The target was the penicillinase repressor from Lachnospiraceae bacterium MD335.

Target sequence: MKDKYQLSIREQSVMDLLWDEGEALTSVDILERLGDIMQNATYVHRTINSLLDAGFIQGCGSVRYNTQYARKFAPCMTREEYAAKYLLRHGIQSDSLGKVAIALFKEARGDNHNYADEIIAQLQDMIDVLKIQNETQE

Starting minibinder: GEELSEEERERREEARRRAEEAFERFVRENAGVDDDELTEEDAVLFLRINYGEVPEGEEVVREEYAAYRARRA

In silico complex, binder last:
């Protein structure tokens, strides 16, 4: 019934944790960090299983039979890749790309974050790709 | 021939031990949770999530869960 890109609160919390951490985590690590939301280990396992089935996380880093019994999990995509997939499923089309970028930039300016050089470089790279694609189609 | 090597036998025994351990952990880590709130599939998920693919491990966990529930009935 619900789009798989509309995550539950527990699912979103796990994805945010994994994206912010930058390293793979075990289910025990996740429970320790998100205990207020998860209640117990079984809720963590149900949440991890849902994310595995949806293809948002994968097993990463092996703990073999002769070590502690702990699989680690990591995201299959970046936060930005997930956001793009979400937007495309909810009516944002390729011809809106510029409008979405401008809207995001306007919303972010109120945060007093100054990443101007990095953002400019990323946008220039995108512009260069689009120019090449447009020239090839001609 | 078709006889299991000593190494293969040891591997199967170790896999069974890991599945049994996973079930013991499942029970211990869910102490205090109402039995009615836990399912056989939760025990299988515990194995899968924490131990990955264990040969025949899901069958072992299901057997252990059934015995556990029978003792508490």
């Amino acid at each position: 019934m619900k789009d798989k890109y509309q995550l539950s609160i527990r699912e979103q919390s796990v994805m945010d944790l994994l994206w912010d951490e930058g390293e793979a985590l075990t289910s025990v690590d996740i429970l320790e960090r998100l205990g207020d939301i998860m209640q117990n280990a079984t809720y963590v396992h149900r949440t991890i299983n849902s994310l595995l089935d949806a293809g948002f996380i994968q097993g990463c880093g092996s703990v073999r039979y002769n070590t502690q019994y702990a699989r680690k999990f990591a995201p299959c995509m970046t936060r930005e890749e997930y956001a793009a997939k979400y937007l495309l499923r909810h009516g944002i089309q390729s011809d809106s790309l510029g409008k979405v970028a401008i809207a995001l930039f306007k919303e972010a300016r109120g945060d007093n974050h100054n990443y101007a050089d990095e953002i400019i470089a990323q946008l220039q790279d995108m512009i260069d790709v689009l120019k090449i694609q447009n020239e090839t189609q001609e | 021939g078709e006889e299991l090597s000593e190494e293969e036998r040891e591997r199967r025994e170790e896999a069974r031990r890991r599945a049994e351990e996973a079930f013991e952990r499942f029970v211990r880590e869910n102490a205090g949770v109402d039995d009615d709130e836990l399912t056989e599939e939760d025990a299988v998920l515990f194995l899968r999530i924490n131990y990955g693919e264990v040969p025949e491990g899901e069958e072992v966990v299901r057997e252990e869960y059934a015995a556990y529930r029978a003792r508490r009935a």

All structures and outcomes described here were predicted rather than measured, and real binding may differ.

The first round made the substitution A15V in the binder's first helix, where alanine had no lasting contact with the target. The prediction was essentially unchanged, so the starting design remained the baseline, the best design so far. Valine found no steady partner either.

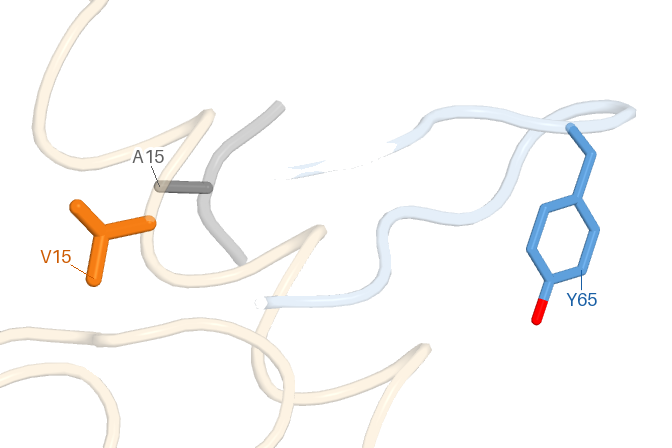
A15V and target Y65, with the old side chain gray, the new one orange and the target residue blue. Here and below, any dashes link polar atoms that lie close in one sampled model; a bond that most other predictions lack is treated as absent in the text.

Round two tested E53Q, at a binder loop position without a steady target contact. The variant came out about level and was set aside. Glutamine also stayed unengaged, suggesting that this charge mattered little.

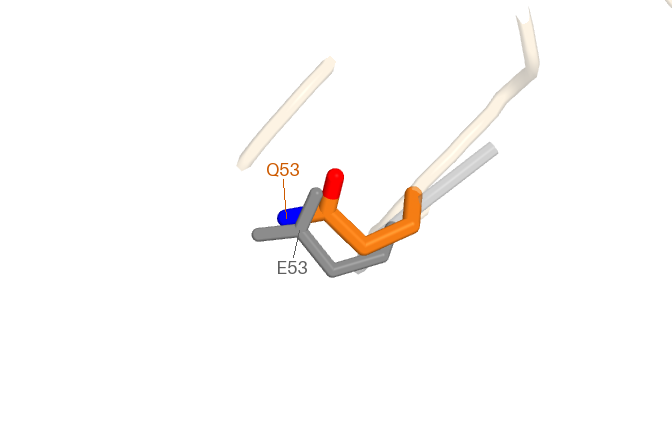
E53Q, with no target residue near enough to draw.

Round three combined R25N/I49A. Binder R25, in the first helix, had hydrogen-bonded to the backbone of target Y69, while I49, in the second, had nestled among target H45, I48, N49 and F73. The result was a predicted loss, and both substitutions were dropped. The binder could not be placed reliably. Removing isoleucine's hydrophobic bulk was a plausible cause, though neither substitution was tested alone.

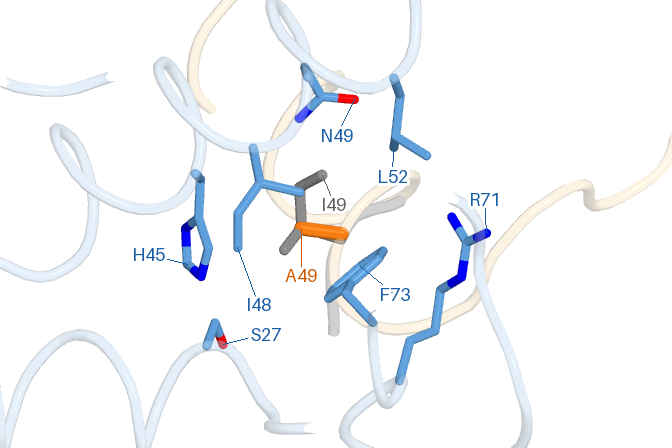
I49A among target S27, H45, I48, N49, L52, R71 and F73.

In round four, E29K/E53Q paired the earlier loop substitution with a charge reversal in the first helix, where binder E29 had grazed target A41. This variant came out behind in the prediction and was discarded. Its placement was uncertain, leaving no contacts to explain why, but the neutrality of E53Q alone pointed toward the lysine.

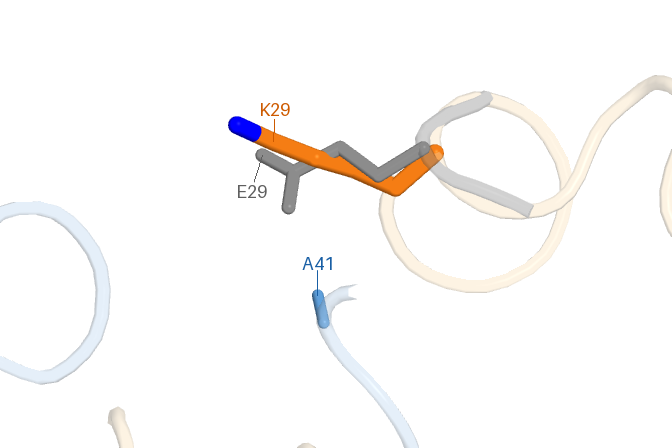
E29K beside target A41.

Round five tried R25N/F46A. Binder R25 had bonded to the backbone of target Y69, and F46, in the second helix, had rested against target H45. A large predicted gain made this pair the new baseline. Binder N25 packed against target Q68 and hydrogen-bonded to it, while A46 only brushed target H45. Binder E29, V33 and L45 also gained packing against target A41, N40 and H45, respectively. Removing the bulky ring may have let neighboring residues settle closer, although this round could not divide the credit.

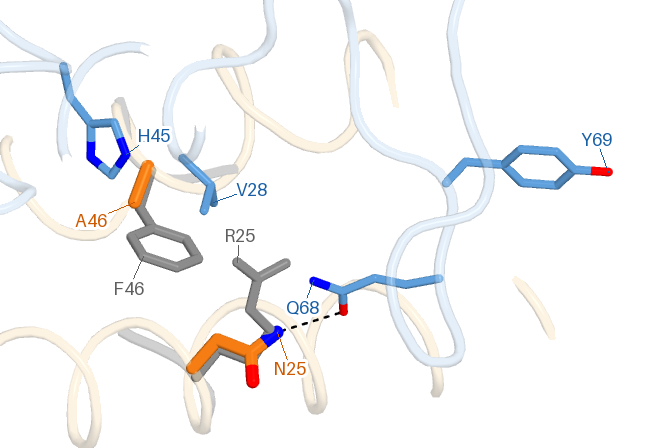
R25N/F46A with target V28, H45, Q68 and Y69.

Round six introduced E37L/Y51N. The backbone of binder loop residue E37 had hydrogen-bonded to target R46, and Y51, in the second helix, had leaned on target Q68. The pair fell far behind in the prediction and was rejected. Binder L37 scarcely reached target R46, and N51 only skimmed target Y69 and R71. Losing the backbone bond, the aromatic packing or both could have been responsible.

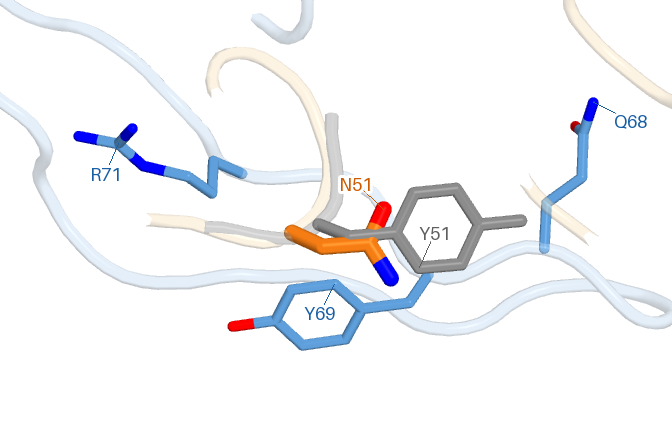
Y51N near target Q68, Y69 and R71.

L45W, in round seven, replaced a second-helix leucine that had lain against target H45, R46 and N49. The predicted loss was large, so leucine stayed. No dependable binding arrangement emerged; tryptophan was perhaps too big for the site.

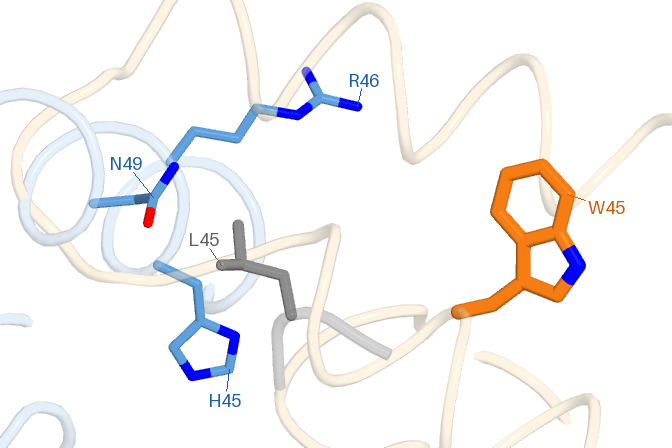
L45W laid onto the earlier design's pose, with target H45, R46 and N49.

Round eight made A46F, restoring phenylalanine where the binder's alanine had lightly touched target H45. It came out far behind in the prediction, and alanine was retained. The ring packed against target H45 again, but binder N25 lost its hydrogen bond to target Q68. This isolated the benefit of alanine in the presence of N25, and suggested that extra local packing could spoil the fit elsewhere.

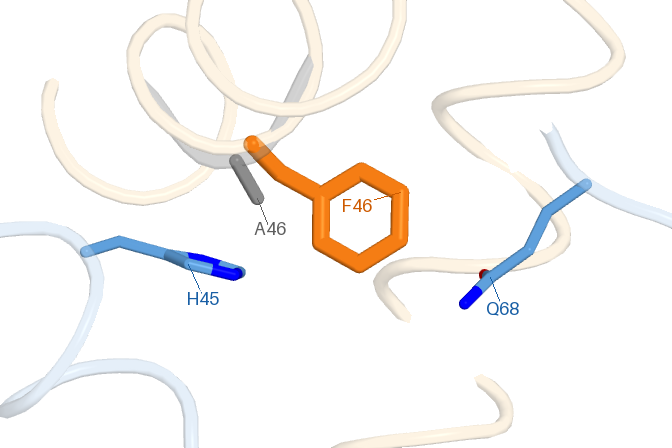
A46F with target H45 and Q68.

Round nine paired N30V/I49Q. Binder N30, in the first helix, had hydrogen-bonded to target T42, and I49 had filled the space among target H45, I48, N49 and F73. A large predicted loss left the baseline intact. Valine could not reproduce the bond to target T42. Binder Q49 kept much of the packing and formed hydrogen bonds with target H45 and the R71 backbone, while binder E29 and A46 also engaged H45. However, binder N50 lost its bonds to target S27, H45 and R71. The new polar contacts apparently did not repay those lost, though either substitution could have driven the result.

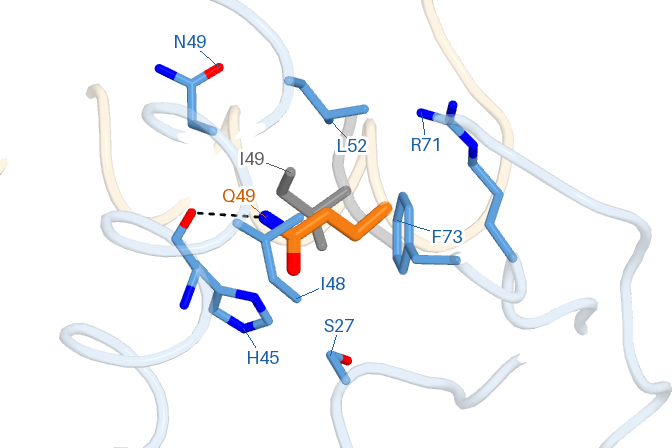
I49Q amid target S27, H45, I48, N49, L52, R71 and F73.

In round ten, L45F again replaced the binder leucine that had contacted target H45, R46 and N49. The variant trailed in the prediction and was not kept. Phenylalanine retained target R46 and N49 but no longer packed against H45, and the bond from binder N25 to target Q68 disappeared. As with tryptophan, a rigid ring seemed to fit less well than a branched aliphatic chain.

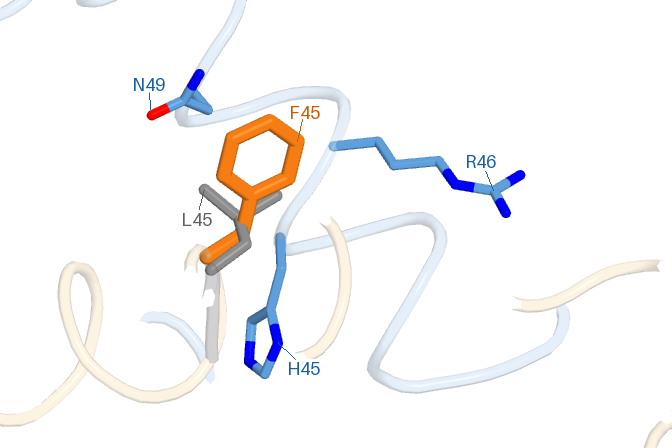
L45F against target H45, R46 and N49.

Round eleven tested E21Q in the first helix, where the binder's glutamate had packed against target Q68. The prediction hardly moved, and glutamate remained. Glutamine made only glancing contact with target T67 and Q68, so neither the charge nor that packing appeared essential in this baseline.

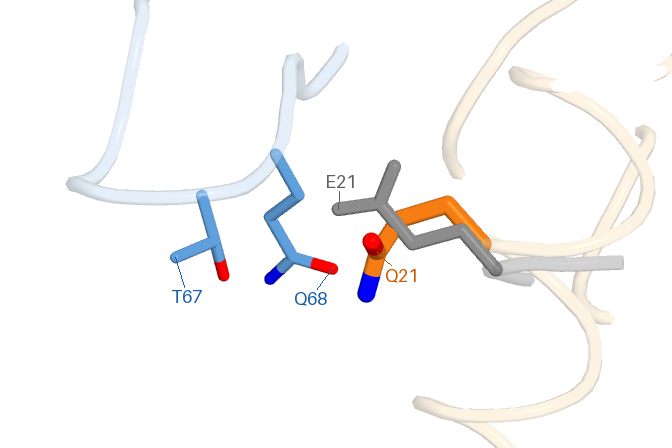
E21Q near target T67 and Q68.

E21D/V33W followed in round twelve. Binder E21 had rested on target Q68, and loop residue V33 on target N40. Together the substitutions brought a predicted loss and were abandoned. Binder D21 hydrogen-bonded to target Q68, and W33 lay against target N40 and Y43. These seemingly useful contacts did not explain the outcome.

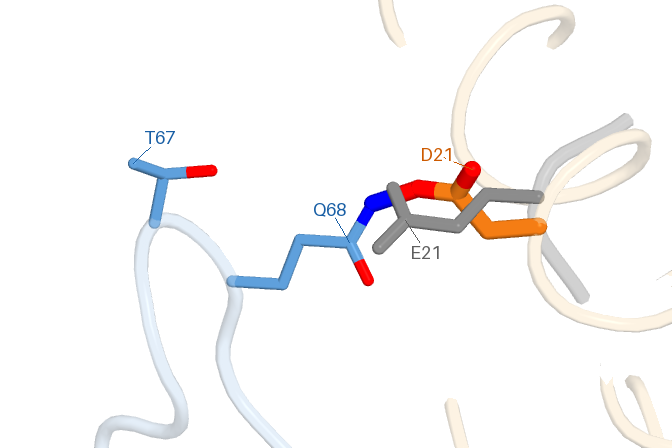
E21D with target T67 and Q68.

Round thirteen made F26L in the binder's first helix, where phenylalanine had just reached target T42. Leucine came out behind in the prediction, so phenylalanine stayed. The new side chain brushed target A41, T42 and H45. Binder N30 gained packing against target N40, but N25 lost its bond to target Q68. The ring may have helped position the binder's helices despite making little target contact itself.

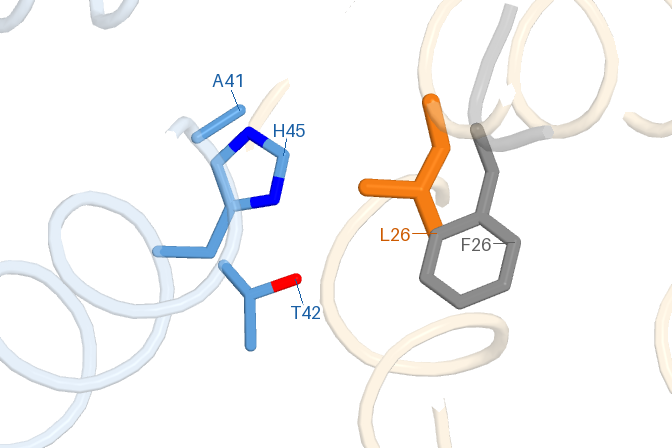
F26L beside target A41, T42 and H45.

In round fourteen, D42E lengthened a second-helix aspartate that had packed against target T42 and formed a salt bridge with target R46. The substitution was rejected after a large predicted loss. The variant had no trustworthy placement on the target. Because the charge was conserved, side-chain length and geometry probably mattered here.

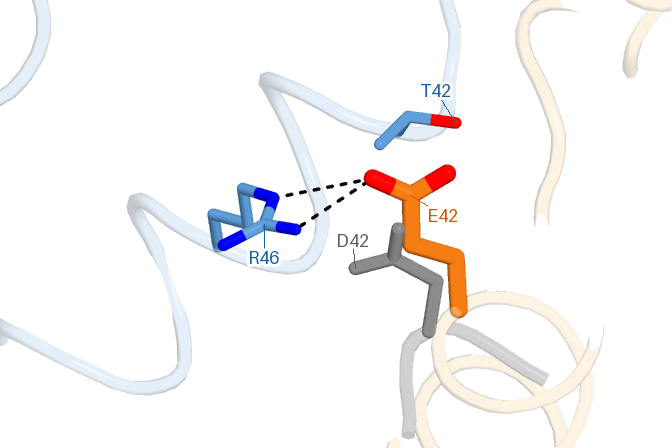
D42E with target T42 and R46.

Round fifteen applied L45E/A46V to the second helix. Binder L45 had covered target H45, R46 and N49, while A46 had grazed target H45. The pair finished far behind in the prediction, and the baseline held. The model could not settle on a complex. Burying a charge at position 45 or adding a branched side chain at 46 might each have been costly.

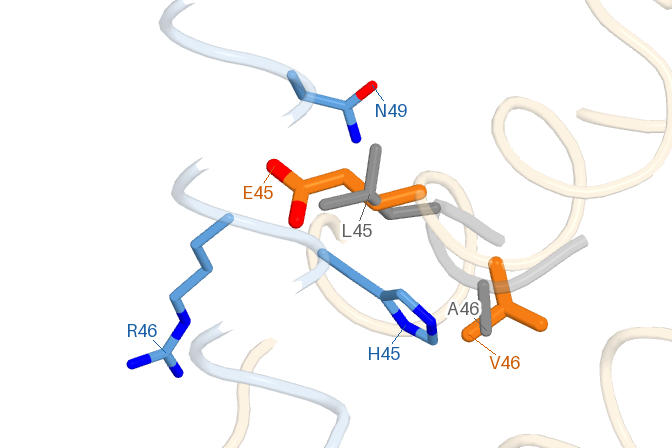
L45E/A46V facing target H45, R46 and N49.

Round sixteen tried R18L in the first helix, where the binder's arginine had made only faint contact with target Y69. It came out ahead in the prediction and became the baseline. Leucine packed against that tyrosine, binder E21 gained a salt bridge to target R64, and binder Y51 gained a hydrogen bond to the target's Y69 backbone. A nonpolar side chain probably suited the aromatic surface, and removing a positive charge near target R64 may also have helped.

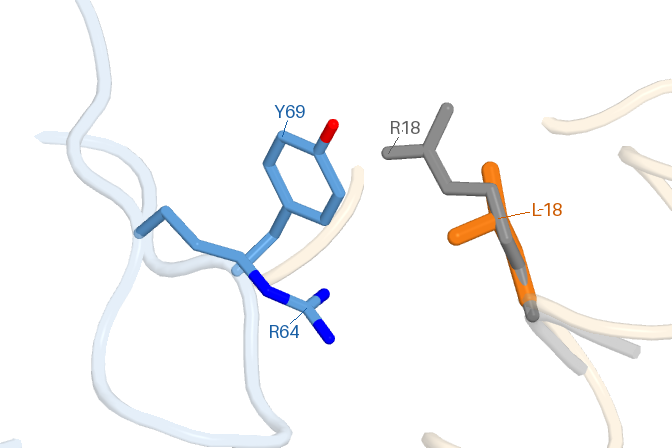
R18L with target R64 and Y69.

The best design overall carried R18L/R25N/F46A. It came out far ahead of the starting minibinder in the prediction, with a confidently modelled interface.

Final sequence: GEELSEEERERREEARRLAEEAFENFVRENAGVDDDELTEEDAVLALRINYGEVPEGEEVVREEYAAYRARRA

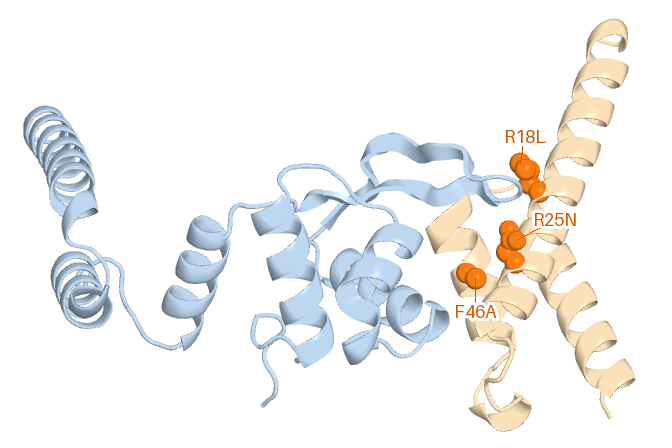
The whole final complex, with the target pale blue, the binder pale orange and the R18L/R25N/F46A side chains as orange spheres.

The predictions favored a binder whose second helix presented aliphatic side chains to the target surface around H45 and N49, with leucine at 45 and isoleucine at 49, the latter also reaching target I48 and F73. A small alanine suited binder position 46, and a short acidic aspartate at 42 paired with target R46. Around this center, binder N30 hydrogen-bonded to target T42, the binder's E37 backbone to target R46, and binder N50 to target S27, H45 and R71.

At the target's R64 to Y69 stretch, the favored design placed nonpolar L18 and aromatic Y51 against target Y69, and acidic E21 against target R64. Binder N25 ended up packed on target Q68 and bonded to the target's T67 backbone. Preferences at binder positions 25, 30, 37, 49 and 51 were less certain because they changed only in pairs, and N50 was never varied.

The predictions argued against aromatic rings at binder position 45, phenylalanine at 46, a longer acid at 42, leucine in place of F26 and probably lysine at 29. They favored side chains that fitted their own site while preserving the hydrogen bonds around it.